# Side-chain changes in a nanobody against a DeoR-type helix-turn-helix protein

A protein surface that mixes aromatic and aliphatic side chains with charges and exposed backbone poses a double problem. A binder must cover the nonpolar groups closely, yet find partners for the polar groups that it takes out of water. The site considered here, on an HTH deoR-type domain-containing protein, is such a surface, built from helices, strands and loops.

All structures and outcomes below were computed, so they describe predicted binding and not measurements.

Target sequence: MNRIDRLFGILTFLQSRKYVSAEKIAEKFKISVRTVYRDLKALSESGIPLSFEPNKGYFVVQGYFLPPISLSTEEANALLLTESLVYGFTDKSIQKHYSNALNKIKSILPTQQKEKAEFLTNNIKYQVPERLTQDYEHLSILQQTIAAKTIIAFSYRNNKEEHSRRQAEPIGLIFYAFGWHLIAWCHTRNEYRDFNVSRMSKIEDTHQAFKKTDHIEVGEYMPQIPVNY

Starting nanobody sequence: QVQLQESGGGLVQAGGSLRLSCTTSGFTLSEMAASWFRQAPGEEREFVGAIVAILDRKKYADSVKGRFTISRDNAKNTFYLQMNSLKTEDTAVYYCAAGPDPSADPLRYDYWGQGTQVTVSS

A model of the two together, with the target as the first chain:
Amino acid sequence: MNRIDRLFGILTFLQSRKYVSAEKIAEKFKISVRTVYRDLKALSESGIPLSFEPNKGYFVVQGYFLPPISLSTEEANALLLTESLVYGFTDKSIQKHYSNALNKIKSILPTQQKEKAEFLTNNIKYQVPERLTQDYEHLSILQQTIAAKTIIAFSYRNNKEEHSRRQAEPIGLIFYAFGWHLIAWCHTRNEYRDFNVSRMSKIEDTHQAFKKTDHIEVGEYMPQIPVNY
Amino acid sequence: QVQLQESGGGLVQAGGSLRLSCTTSGFTLSEMAASWFRQAPGEEREFVGAIVAILDRKKYADSVKGRFTISRDNAKNTFYLQMNSLKTEDTAVYYCAAGPDPSADPLRYDYWGQGTQVTVSS
Repeated sequence: MNRIDRLFGILTFLQSRKYVSAEKIAEKFKISVRTVYRDLKALSESGIPLSFEPNKGYFVVQGYFLPPISLSTEEANALLLTESLVYGFTDKSIQKHYSNALNKIKSILPTQQKEKAEFLTNNIKYQVPERLTQDYEHLSILQQTIAAKTIIAFSYRNNKEEHSRRQAEPIGLIFYAFGWHLIAWCHTRNEYRDFNVSRMSKIEDTHQAFKKTDHIEVGEYMPQIPVNY
Repeated sequence: QVQLQESGGGLVQAGGSLRLSCTTSGFTLSEMAASWFRQAPGEEREFVGAIVAILDRKKYADSVKGRFTISRDNAKNTFYLQMNSLKTEDTAVYYCAAGPDPSADPLRYDYWGQGTQVTVSS
């Protein structure tokens, strides 16, 4: 097994368990403990935040996750171009997380690529009419609850400016007509509803699992959505 | 061939400071984790702290957090225990130990120093 394959394997093994001892790594990869130490050092020097807990073993520090990746110039440029779209078409919650992620990606680029990325950032602009901005912070919690399959509670303002409090089981997000829409099983109506995210407020994750067990995929809802506007 | 030797023990007044050294041979700190233990008369060996030098990470027992600091000098194959704000309860024989996996259980270590006495007087 060449060293690159082994380093990736060790990183994968560390991420598949909460703690891993050096002896367990040595056994799994059929190498000496001295070689394990050399490999752990290499992973740490490449930016993997490794730590240990006495009596338990080595681990990747919580909050770090992506293995080392290599990006082509074209891949990096694609991510930089989409930064303007994220700012124009997402809300403040996604913009914050995207900016943090993009800064991490920029930090691993060679210096010459960083300079080219900064030049492109200054010379690619996107202008979005103010009426199309997503002036809220809802998308991140909606993503979380869709993935976790937990019931949400929220206040909703309908087209007639009437307010109500809803509970729903969120199954997906769809972007159309320059706005984000939540598709969710509404407990008040016992049907799937299309909620305009800009009209939602006070969104709370109840941390209660979905009650309905046979949800459609959001793609099955999409034929009901107005196309072409 | 793995050997560890402590030095720097002695008598110190409460509130004072002392620095212990553990010099290693037969291995380097880039090859193993290292730990400090202590043993007061009539008691079992107690974990003080550990270092994994290749990760630049250290862990301490709650009883010494904020007062003790582990450091290393890789060129000298030596690691240190800086003990500040010493208390009479810190009086013990201090040992260094080494192994591939750091542990608070002294039975998990095969390689030990001979120990150095630290006495904290009131």

Residues are numbered sequentially along each chain, without an antibody numbering scheme. In the starting model, the nanobody's CDR1 loop met the target helix bearing R34 and Y37. CDR2 stretched from that helix to the target's strand residues L50, S51, F52 and Y58, while CDR3 reached target residues S21 to E23 and N55. Each variant made one change to the running best, which at first was the starting design.

## Variant 1: I54→M

Binder I54, in CDR2, rested against the target's helical residues Y37, L40 and K41. With methionine in its place, the nanobody was predicted to bind more weakly, and isoleucine was kept.

No reliable pose emerged from which to read new contacts. Methionine is also nonpolar, but it is longer and more flexible, so the patch may suit a compact, branched side chain.

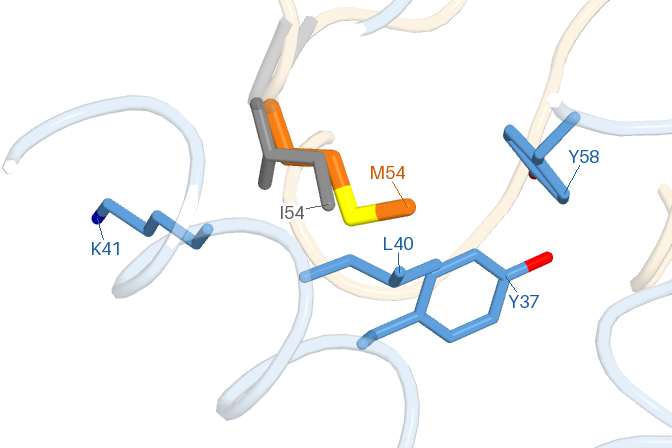
Binder change I54→M beside target Y37, L40, K41 and Y58, with the old side chain in gray, the new one in orange and target residues in blue. Only one of the repeated predictions is pictured each time, with dashes for its possible hydrogen bonds; the text follows the consensus of the predictions, so the two can differ.

## Variant 2: P102→F

In CDR3, P102 lay against target F52 and Y58, and its backbone formed a hydrogen bond with that of target N55. Phenylalanine here was strongly disfavored by the calculation and was discarded.

The variant could not be placed with confidence. Proline restricts the backbone and offers a small nonpolar face, so a large aromatic replacement may have both loosened the loop and crowded the target's rings.

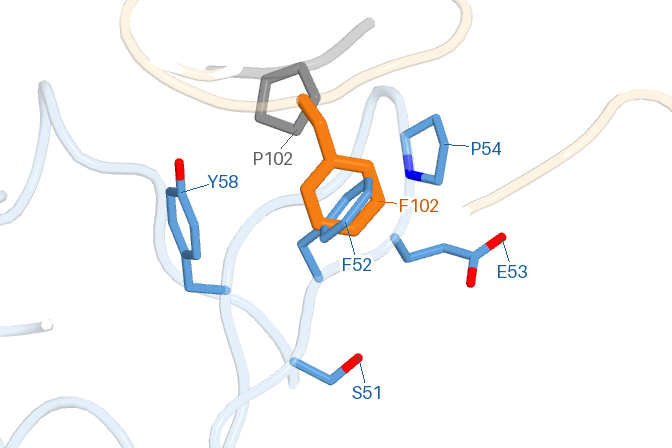
P102→F laid onto the earlier design's pose, with target S51, F52, E53, P54 and Y58.

## Variant 3: I54→D

This change put aspartate at the CDR2 position where isoleucine touched target Y37, L40 and K41. Predicted affinity was much lower, and the running best stood.

The model gave no dependable arrangement. Although a carboxylate might pair with target K41, stripping its water beside L40 and Y37 would probably cost more. The milder loss with methionine fits a need for nonpolar character first and suitable shape second.

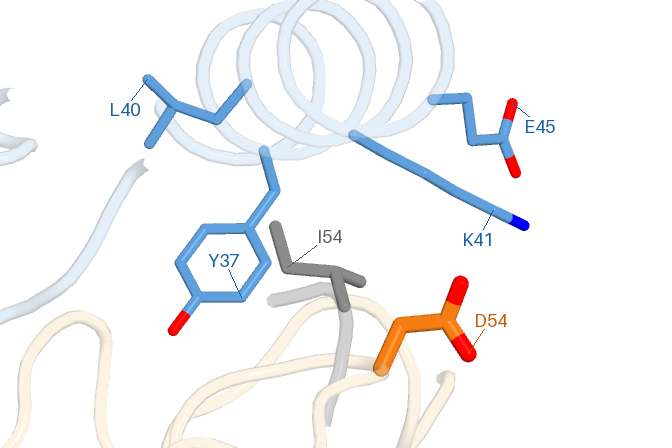
I54→D overlaid on the earlier design's pose, with target Y37, L40, K41 and E45.

## Variant 4: A50→P

The small CDR2 residue A50 made contact with target F52. Its replacement by proline was computed to be highly unfavorable, so alanine stayed.

The new contacts were uncertain. Proline lacks an amide hydrogen and limits backbone angles, which may have distorted the start of CDR2.

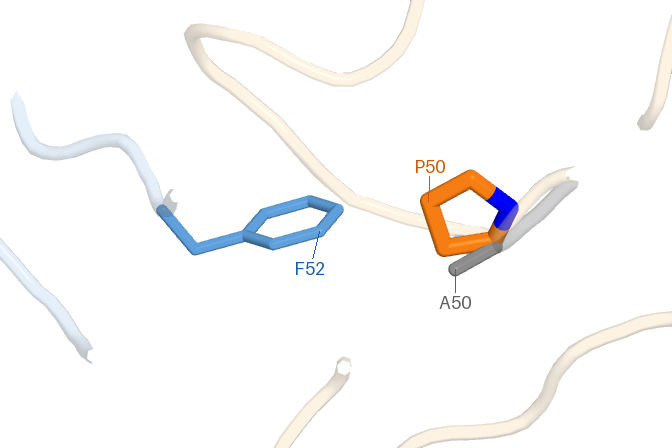
A50→P superimposed on the earlier design's pose, beside target F52.

## Variant 5: A33→H

Binder A33, in CDR1, used its backbone to form a hydrogen bond with target Y37. The histidine variant was predicted to bind far more weakly and was set aside.

No convincing complex was obtained. Histidine can offer the same backbone groups, so the likelier difficulty was finding room for its ring.

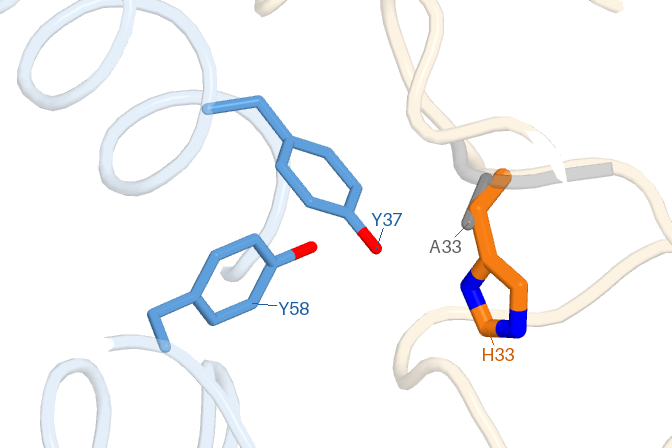
A33→H with target Y37 and Y58.

## Variant 6: L55→V

L55 of CDR2 nestled against the target's strand residues L50, S51 and Y58. Shortening it to valine lowered predicted affinity sharply, and leucine was retained.

The binding geometry was unresolved. Valine remains hydrophobic but branches closer to the backbone, and it probably could not reach the surface that leucine covered.

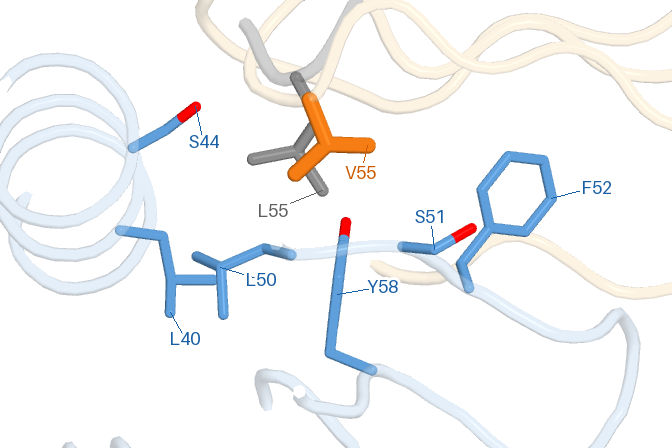
L55→V among target L40, S44, L50, S51, F52 and Y58.

## Variant 7: D101→Y

In CDR3, D101 touched target S21 and A22 and formed hydrogen bonds to the backbone of A22 and E23, while lying near the like charge of E23. The calculation heavily disfavored tyrosine in its place, leaving the running best unchanged.

This variant had no trustworthy pose. A short carboxylate is well suited to accepting hydrogen bonds from amides at the start of a helix, an arrangement that a bulky phenol probably could not reproduce.

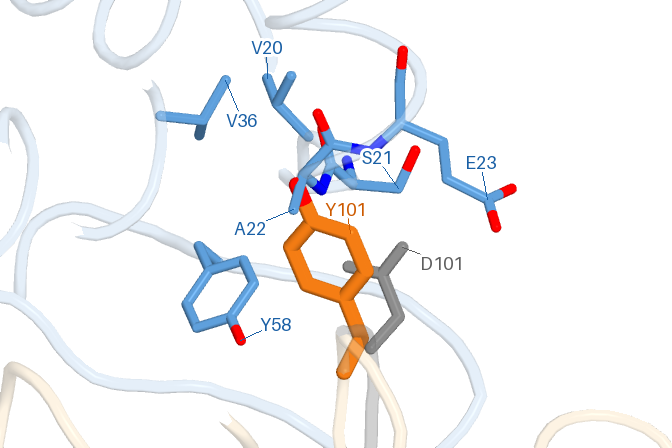
D101→Y laid onto the earlier design's pose, with target V20, S21, A22, E23, V36 and Y58.

## Variant 8: S103→G

S103 of CDR3 shared a hydrogen bond with the target's loop residue N55. Changing it to glycine was computed to be unfavorable, and serine remained.

The resulting contacts could not be assigned. Loss of the hydroxyl, greater loop flexibility or both could account for the result.

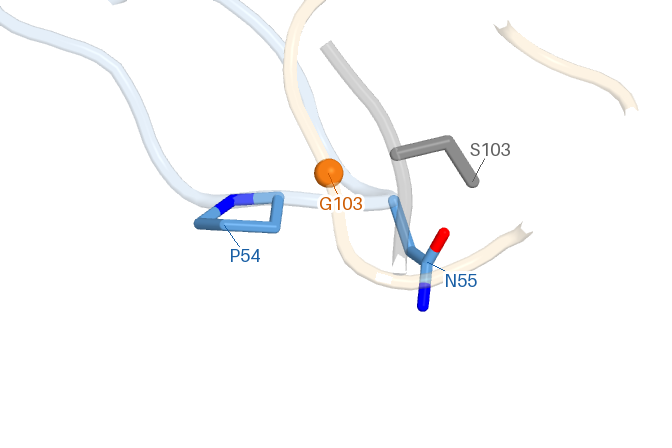
S103→G overlaid on the earlier design's pose, with target P54 and N55.

## Variant 9: K59→Y

Binder K59, in CDR2, lay along target F52 and P54. With tyrosine there, predicted affinity fell steeply, and the change was dropped.

The model did not settle on a credible complex. An aromatic neighbor does not guarantee good stacking, and the rigid ring may have fitted poorly where lysine's slender chain could bend.

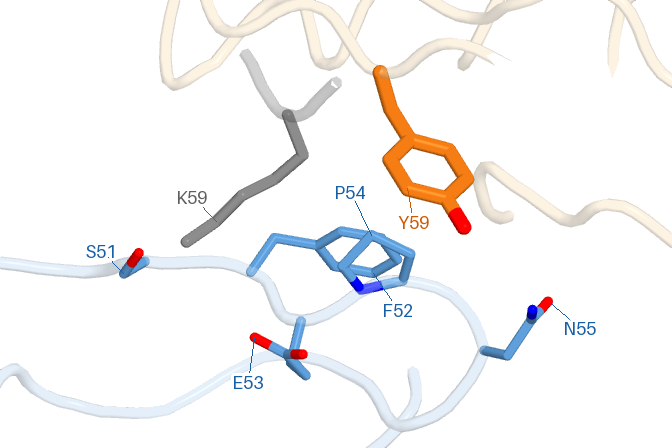
K59→Y beside target S51, F52, E53, P54 and N55.

## Variant 10: K58→T

The adjacent CDR2 residue, K58, only grazed target F52. The threonine variant was predicted to bind more tightly and became the running best, so T58 was carried forward.

Threonine made equally marginal contact with target F52. Elsewhere, binder E31 gained packing against target R34, and the backbone of binder P100 lost its hydrogen bond to target Y58. These contacts do not clearly explain the gain. An indirect effect is possible, since threonine favors extended backbone and the change removed a positive charge.

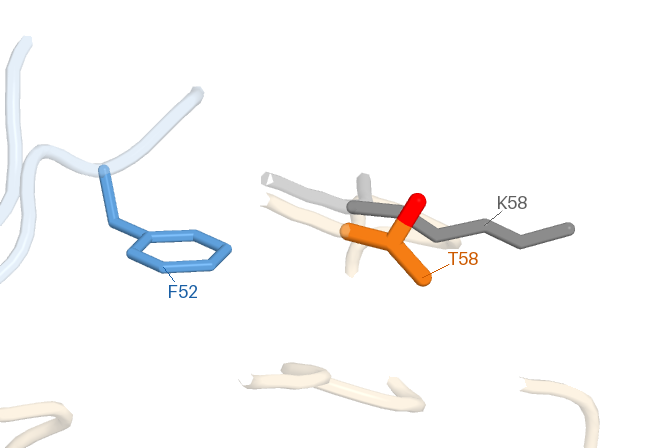
K58→T near target F52.

## Variant 11: L55→A

On the T58 background, alanine replaced the CDR2 leucine that met target L50, S51 and Y58. The calculation strongly disfavored this change, and it was not kept.

No firm pose was available. Alanine and valine both shorten the side chain, so their similar outcomes suggest that leucine's reach mattered.

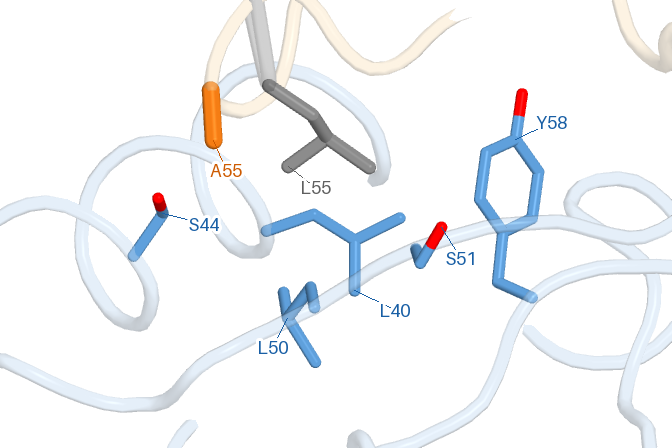
L55→A with target L40, S44, L50, S51 and Y58.

## Variant 12: S30→R

S30 of CDR1 sat at the edge of the interface, just brushing target Y37. Arginine gave a much lower predicted affinity, so serine was preserved.

Where this variant would sit was unclear. A long cation might be repelled by target K41 or might simply lack room. Slight contact in the parent was thus no assurance that a position could be changed freely.

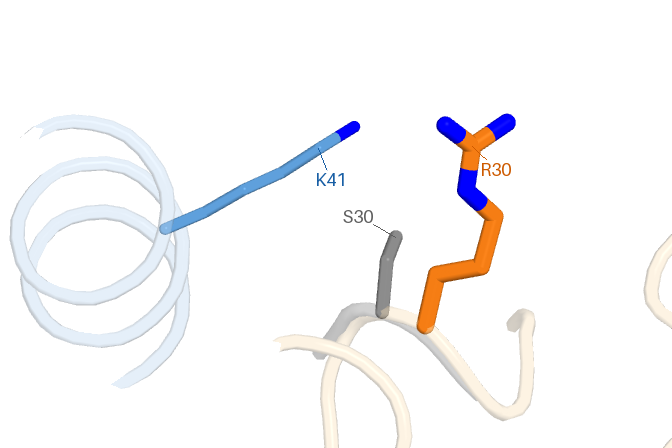
S30→R with target K41.

## Variant 13: D101→T

Threonine replaced the CDR3 aspartate that contacted target S21 and bonded to the backbone of A22 and E23. The nanobody was predicted to bind more weakly than the running best, which kept D101.

T101 packed against target S21 and Y58 and retained the hydrogen bond to the A22 backbone, but bonded to the side chain of E23 instead of its backbone. The backbone bond to target Y37 shifted from binder P100 to M32, and P100 left target E23 and regained its bond to Y58. Binder F47 gained contact with target P54, while binder P102 lost its backbone bond to target N55.

Relieving the like-charge pairing apparently did not repay this rearrangement. Together with the larger loss for tyrosine, the result suggests that a small polar group could partly stand in for aspartate.

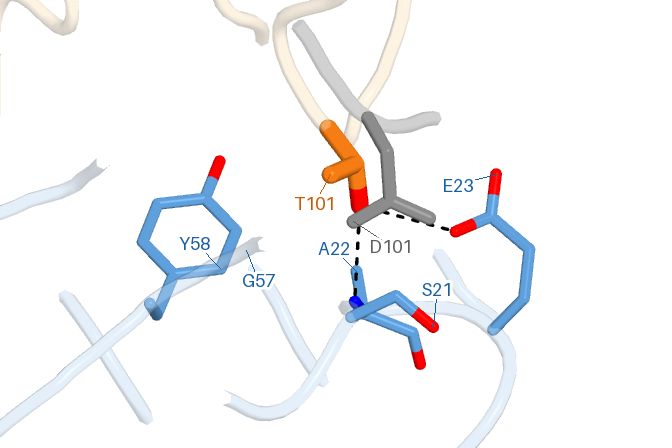
D101→T among target S21, A22, E23, G57 and Y58.

## Variant 14: R57→D

In the running best, R57 of CDR2 leaned on target S51 and F52. Reversing its charge with aspartate was computed to be highly favorable, and this variant became the running best.

D57 formed a hydrogen bond with target S51 and still touched F52. Binder K59 gave up a salt bridge with target E53 and gained hydrogen bonds to S51 and the F52 backbone. Binder F47 picked up contact with target P54, while binder A33 lost its backbone bond to target Y37.

The short carboxylate plausibly suited the serine hydroxyl. Replacing a nearby positive charge with a negative one may also have helped binder K59 settle against the target strand.

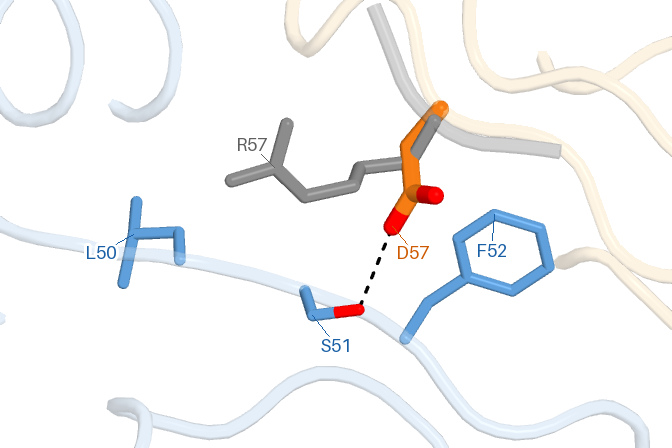
R57→D beside target L50, S51 and F52.

## The design carrying R57→D and K58→T

The overall best design combined these neighboring CDR2 changes and was predicted to bind far more tightly than the start. Confidence in its modelled interface was moderate.

Final nanobody sequence: QVQLQESGGGLVQAGGSLRLSCTTSGFTLSEMAASWFRQAPGEEREFVGAIVAILDDTKYADSVKGRFTISRDNAKNTFYLQMNSLKTEDTAVYYCAAGPDPSADPLRYDYWGQGTQVTVSS

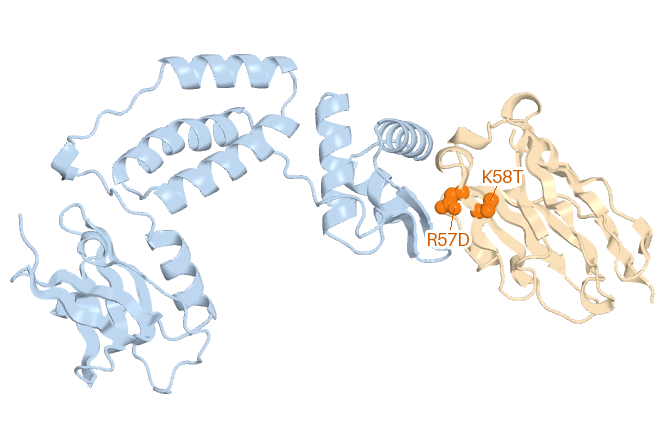
The whole final complex, with the target in pale blue, the binder in pale orange and the side chains that differ from the start as orange spheres.

## What this target wants from a binder

The predictions favored a closely fitted nonpolar center supplied mainly by CDR2. Branched I54 covered target Y37, L40 and K41, and L55 had the length to reach the target strands. Small A50 met target F52, and the rigid CDR3 residue P102 met both F52 and Y58.

Around this center, the calculation preferred specific polar partners: aspartate at binder position 57 for target S51, lysine at 59 for S51 and the F52 backbone, aspartate at 101 for the backbone of A22 and E23, and serine at 103 for N55. Threonine was favored over lysine at binder position 58, and D57 was assessed only alongside it. Binder F47 and V52 added packing, and binder E31 and R108 formed salt bridges with target R34 and E23, respectively, although these positions were never varied.

The predictions argued against shortening binder L55, placing a charge or a more flexible chain at 54, or introducing proline at 50 or glycine at 103. They also disfavored arginine at 30 and the aromatic rings tried at 33, 59, 101 and 102, suggesting that this site calls for fitted shapes and well-placed hydrogen bonds more than added bulk.